Side-chain replacements in a nanobody against the SGT1B CS domain

The target was the CS domain of Arabidopsis thaliana SGT1 homolog B. Its site spanned several beta strands and their adjoining loops, where small hydrophobic patches lay among polar and charged side chains.

Target sequence: KPMFRHEFYQKPEEAVVTIFAKKVPKENVTVEFGEQILSVVIDVAGEEAYHLQPRLFGKIIPEKCRFEVLSTKVEIRLAKAEIITWASLE

Starting nanobody sequence: QWQLVESGGGLVQAGGSLRLSCTASGRTFSDYTMGWYRQTAGNEREWVAFILFKGGTTYADSVKGRFTISRDNAKNTVYLQMNSLKPEDTAVYYCARIEEGYIRSSENGYWGQGTPVTVSS

Predicted structure:
């Protein structure tokens, strides 16, 4: 059973991954973007770190990708390299 | 199927240092998060550290400030520099290739054979 659930939605230019992790300090979140790779680690006190690395459906533009750590979630915005609808996150 | 081979373990006095290495055979090493875990007899494996594909790192609280994970993608190698060692760091250390949604010690191709570390007082 994964520590946190995640959801995916998209716009023509952007794919958004949401990880439902509450009250995680920003310094505990590490996000890396590759051309078709997203990797996320969330350090949770007293537990093994949460890890998410989906094989992305499409290519992204790493330097335009962003993430935010909010009180109830981690939100990751993936800039699509091509304006296509992804059939799924991966 | 690819393999992970750990080395660098041994016997060391408390307060001392060791550097563990883990060499991967196989393609795509540079695309994976790599990790170190450790295990004592009768217990489940304990997470120690992750290093992401671009080099971001995360550590278990018990080792922060004392251990440093690093990688050399040209050599398909991940390292664990262990400083200020304590007797409670005594364990068999395993490196791992990390995939989402599972961590199982018995999964083929994801774990090395382990390298034992003993820290004496």
């Amino acid at each position: 059973k994964p520590m946190f659930r995640h959801e995916f939605y998209q716009k023509p230019e952007e794919a958004v991954v949401t990880i439902f992790a509450k009250k995680v300090p920003k310094e505990n979140v590490t996000v890396e973007f590759g051309e078709q790779i997203l990797s996320v680690v969330i350090d949770v006190a007293g537990e093994e770190a949460y890890h998410l690395q989906p094989r992305l459906f499409g290519k992204i533009i790493p330097e335009k990708c962003r993430f935010e750590v909010l009180s109830t979630k981690v939100e990751i915005r993936l800039a699509k390299a091509e304006i296509i609808t992804w059939a799924s996150l991966e | 199927q690819w393999q992970l081979v750990e080395s660098g373990g041994g016997l060391v006095q408390a307060g001392g240092s060791l550097r563990l290495s883990c060499t991967a055979s196989g393609r795509t090493f540079s695309d994976y998060t790599m990790g170190w875990y450790r295990q004592t007899a009768g217990n489940e494996r304990e997470w120690v550290a992750f290093i992401l594909f671009k080099g971001g790192t995360t550590y278990a609280d018990s080792v922060k400030g004392r251990f440093t994970i690093s990688r050399d993608n040209a050599k398909n190698t991940v390292y664990l520099q262990m400083n200020s060692l304590k007797p409670e760091d005594t364990a068999v250390y395993y490196c791992a290739r990390i995939e989402e949604g599972y961590i199982r010690s018995s999964e083929n191709g994801y774990w090395g054979q382990g390298t034992p570390v003993t820290v004496s007082s």

All structures and binding outcomes here were computed predictions, not measurements. Residues are numbered sequentially along each chain, without an antibody scheme.

In the starting model, the nanobody's second binding loop, CDR2, lay over target Ser39 and Val41 and hydrogen-bonded through its backbone to target Glu32. CDR1 reached target His51 and Gln53. Each candidate was built from and compared with the current lead, initially this starting design.

The first candidate, Lys54Ser/Thr58Ile in CDR2, had greatly diminished predicted affinity. Lys54 had touched target Glu32 and hydrogen-bonded to the backbone of target Phe33, while Thr58 had rested on target Val41. The candidate could not be placed reliably, so neither replacement could be singled out.

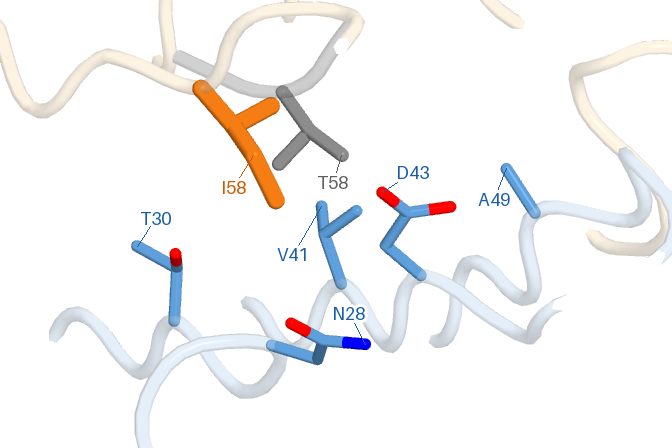
Thr58Ile near target Thr30, Val41 and Asp43, with the old side chain gray, the new one orange and target residues blue. These views use one predicted model apiece and draw its polar contacts as dashes; the description keeps to bonds found in a majority of the models.

For Gly56Val, also in CDR2, the model indicated impaired binding. The Gly56 backbone had hydrogen-bonded to target Glu32, and valine left the binding geometry uncertain. Glycine permits turns that other residues resist, and this loop may have needed that freedom.

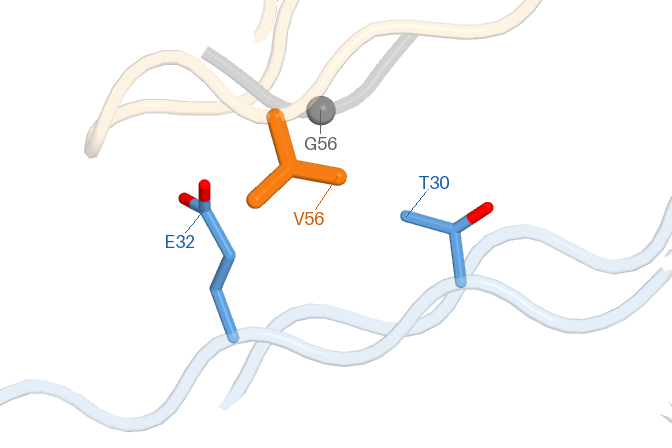
Gly56Val beside target Thr30 and Glu32.

Following Leu52Trp/Gly56His, the nanobody was expected to bind far less tightly. Leu52 in CDR2 had nestled among target Thr30, Glu32, Ser39 and Val41. No dependable arrangement emerged afterward. Tryptophan may have been too bulky, although losing Gly56 again offered another explanation.

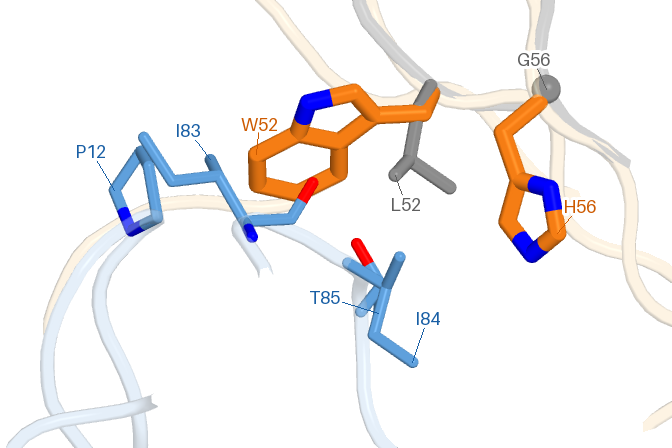
Leu52Trp/Gly56His, with the old binder laid onto the new pose, near target Pro12, Ile83, Ile84 and Thr85.

With Thr33Gln/Glu99Leu, predicted affinity fell sharply. Thr33 in CDR1 had hydrogen-bonded to target Ser39, His51 and Gln53, whereas Glu99 in CDR3 only grazed that histidine. Longer glutamine plausibly disrupted this polar network, but the paired change and an unreliable modelled complex left the cause open.

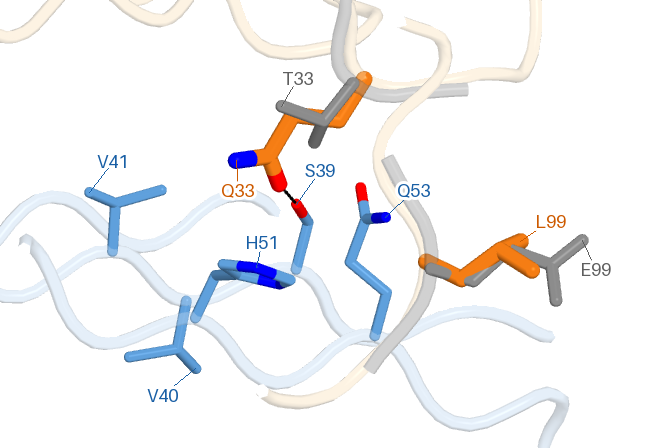
Thr33Gln/Glu99Leu near target Ser39, His51 and Gln53.

The model gave Asp31Glu/Glu100Asp/Glu107Asn improved binding, making it the current lead. In CDR1, Glu31 kept a backbone hydrogen bond to target Gln53 and, being longer, reached a salt bridge with target Arg55. In CDR3, Glu100 had sat near the like-charged target Glu90, while Asp100 instead bonded to target Gln53 and paired with Arg55. Binder position 107 had no lasting contact either way. Better charge pairing probably helped, though no replacement was isolated.

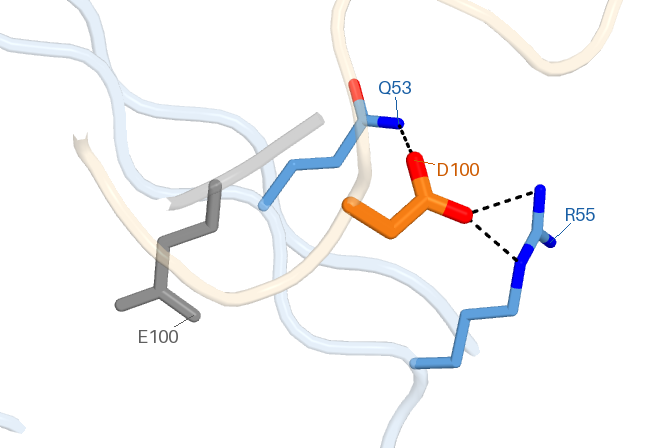
Glu100Asp, with the old binder laid onto the new pose, beside target Gln53 and Arg55.

After Gly101Leu/Arg104Tyr in CDR3, the candidate was predicted to bind about as tightly as the current lead, which stayed. Leu101 traded glycine's backbone hydrogen bond with target Gln53 for packing against target Tyr50, His51 and Leu52. Arg104 had brushed target Glu48, Tyr104 found no stable partner, and binder Asp100 lost its salt bridge. Gains and losses may have cancelled.

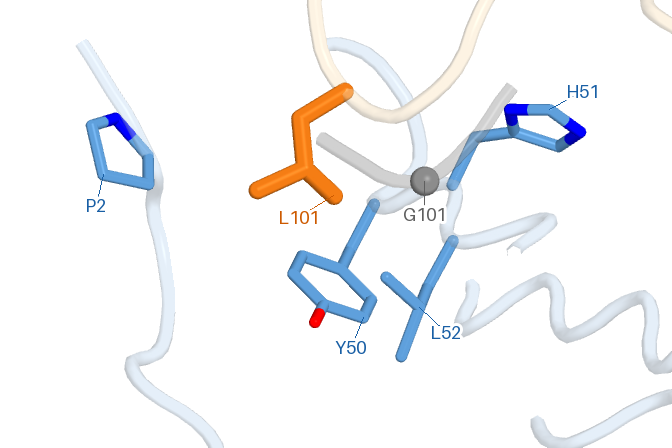
Gly101Leu, with the old binder laid onto the new pose, near target Tyr50, His51 and Leu52.

For Lys54Leu/Thr58Val, predicted affinity improved, and both replacements were carried forward. Leu54 kept the contacts with target Glu32 but lacked lysine's bond to target Phe33. Val58, like threonine, rested on target Val41. Exchanging a hydroxyl for a methyl group may have suited that nonpolar neighbor. Contacts also shifted elsewhere, including loss of the salt bridge from framework Lys64 to target Asp43, so the cause remained uncertain.

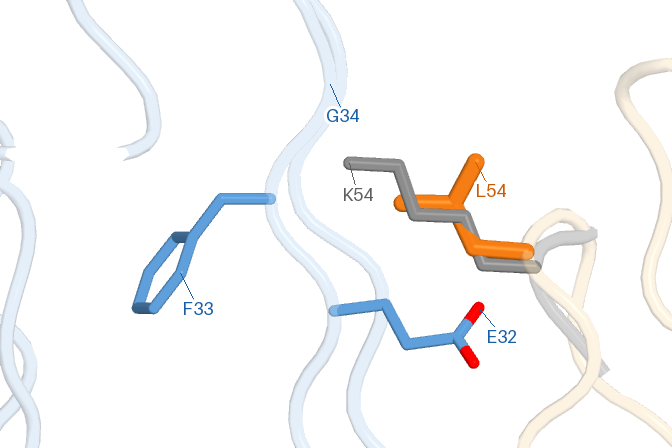
Lys54Leu beside target Glu32, Phe33 and Gly34.

Modelling Phe50Leu in CDR2 indicated improved binding, and this candidate became the current lead. Phenylalanine had leaned on target Ala49, whereas leucine met target Val41, and binder Tyr102 gained contact with target Glu48. The smaller, more flexible side chain probably fitted this hydrophobic patch better.

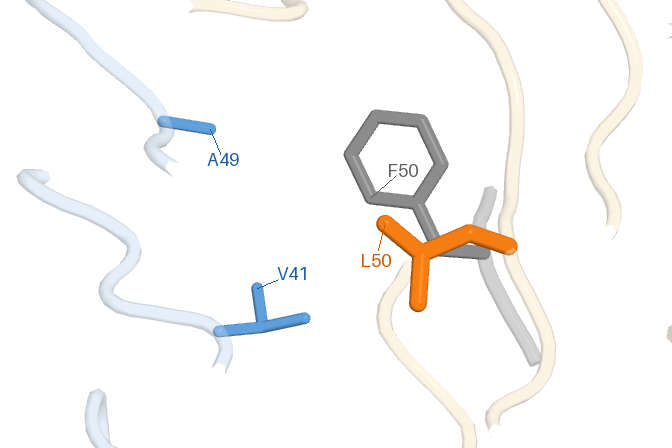
Phe50Leu near target Val41 and Ala49.

Following Glu31Tyr, the nanobody was expected to bind less tightly. Tyrosine preserved the contact with target Ile37 and the backbone bond to target Gln53, but could not form the salt bridge to target Arg55. This single replacement suggested that negative charge was useful here.

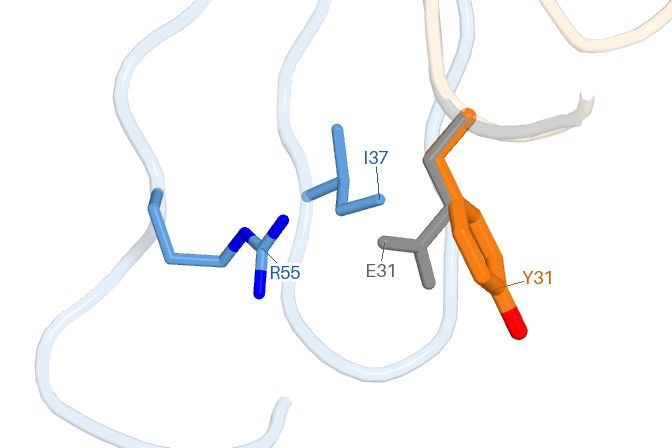
Glu31Tyr beside target Ile37 and Arg55.

With Glu31Asp/Glu99Arg/Asp100Pro, predicted affinity was roughly retained, and the current lead stood. Asp31 kept glutamate's contacts, including the salt bridge. Arg99 and Pro100 lost their predecessors' hydrogen bonds around target His51 and Gln53. Binder Tyr102 and Ile103 gained bonds to target Lys1 and Glu48, respectively, perhaps compensating.

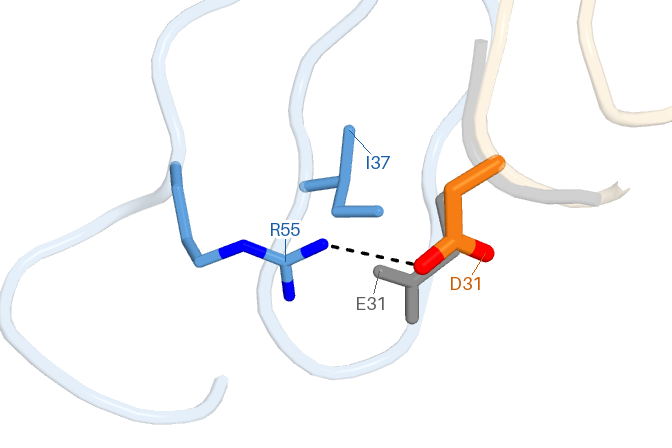
Glu31Asp beside target Ile37 and Arg55.

For Leu54Gly/Asp100Ser, the model returned slightly improved binding, and the pair was kept. Gly54 gave up packing against target Glu32 but retained the backbone bond. Ser100 still bonded to the backbone of target Gln53, without aspartate's contacts to target His51 and Leu52. Binder Tyr102 and Ile103 gained packing against target Phe4 and Tyr50, while binder Glu31 lost its salt bridge. Smaller side chains may have let the loops settle differently.

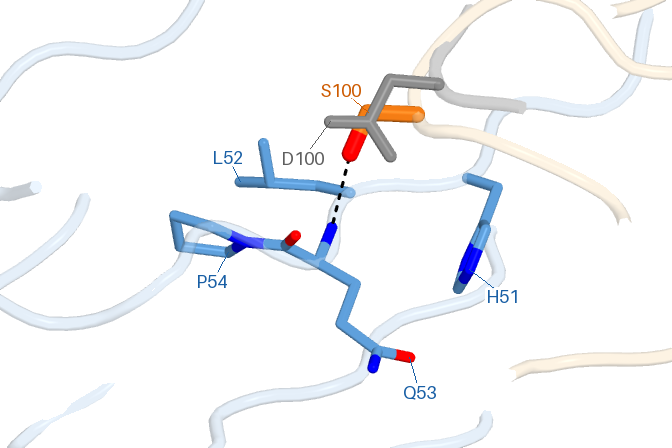
Asp100Ser near target His51, Leu52 and Gln53.

After Gly54Leu/Ile98Leu/Ser100Pro, the candidate was predicted to bind far less tightly. Leu54 regained packing against target Glu32, and Leu98 in CDR3 touched target His51 as isoleucine had. Pro100 lost serine's bond to target Gln53, and binder Tyr102 lost its bonds to the backbone of target Met3 and Phe4. CDR3 may have been displaced. Leu54 and Pro100 had been tolerated together earlier, pointing toward Leu98 or the particular combination.

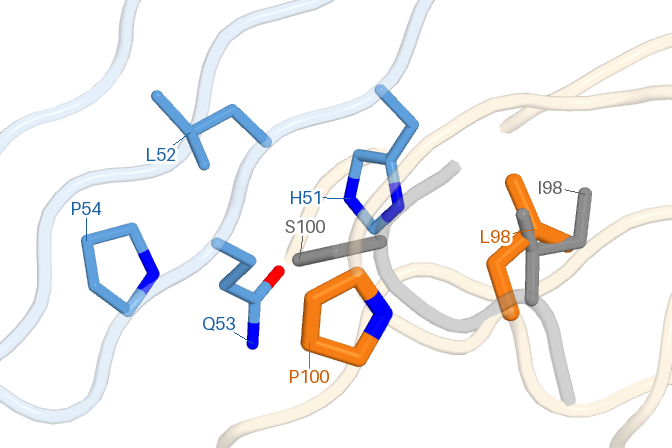
Ile98Leu/Ser100Pro near target His51, Leu52 and Gln53.

With Gly54Asp, predicted affinity dropped steeply. Glycine's backbone had bonded to target Glu32, and the aspartate candidate had no trustworthy placement. Repulsion between the neighboring carboxylates was a likely reason, consistent with lysine and leucine having been accommodated here.

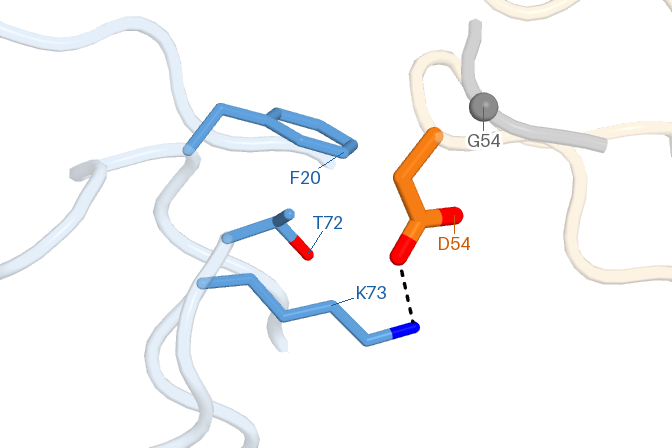
Gly54Asp, with the old binder laid onto the new pose, near target Phe20, Thr72 and Lys73.

For Ile98Leu alone, the model indicated impaired binding. Isoleucine had pressed against target His51, which leucine only skimmed. Binder Arg104 lost its salt bridge to target Asp43, and both it and binder Ser105 lost hydrogen bonds to target Glu48. Isoleucine's branching near the backbone may have supported CDR3, which could partly explain the preceding result.

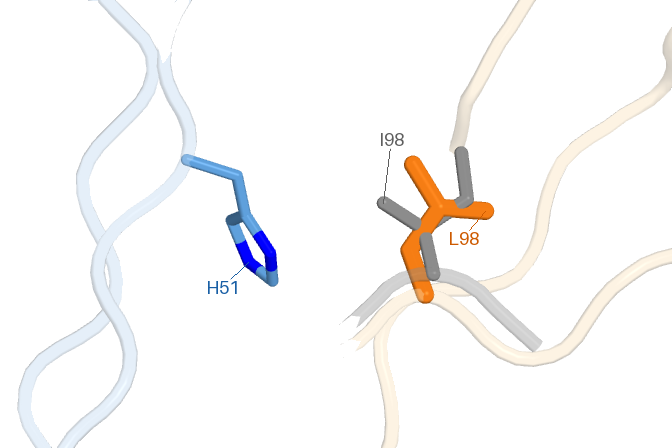
Ile98Leu beside target His51.

The best design overall was the lead established by Leu54Gly/Asp100Ser. It differed from the start by Asp31Glu/Phe50Leu/Lys54Gly/Thr58Val/Glu100Ser/Glu107Asn and had far better predicted binding, with a confidently modelled interface.

Final nanobody sequence: QWQLVESGGGLVQAGGSLRLSCTASGRTFSEYTMGWYRQTAGNEREWVALILFGGGTVYADSVKGRFTISRDNAKNTVYLQMNSLKPEDTAVYYCARIESGYIRSSNNGYWGQGTPVTVSS

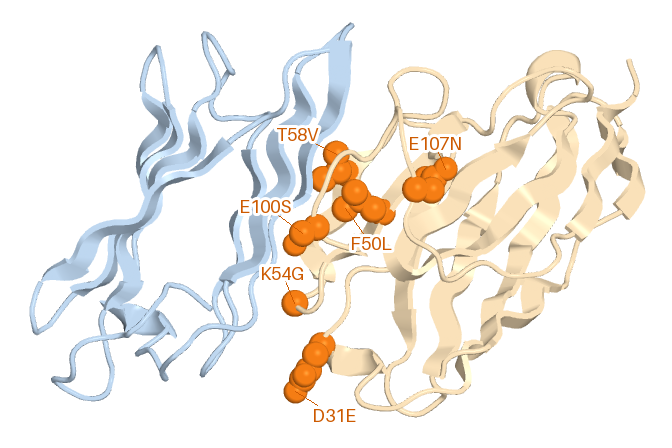
The final complex, with the target pale blue, the binder pale orange and side chains differing from the start as orange spheres.

Against this target, the predictions favored moderately sized hydrophobic side chains, binder Leu50, Leu52 and Val58, around target Val41, with binder Phe53 lying across target Phe33 and Ile37. The backbone of binder positions 54 to 56 held target Glu32, with glycine preferred at 56 and glycine or leucine accepted at 54. In CDR1, the favored designs had an acidic residue at 31 near target Arg55 and kept small, polar Thr33 by target His51 and Gln53. In CDR3, Ile98 lay against target His51, Ser100 bonded to target Gln53, and residues 101 to 105 followed the target strand from Glu48 to His51.

The predictions argued against negative charge at binder position 54, valine at 56, tyrosine at 31 and leucine at 98. Larger side chains at 33, 52 and 58 also looked risky, although that evidence came only from combined replacements.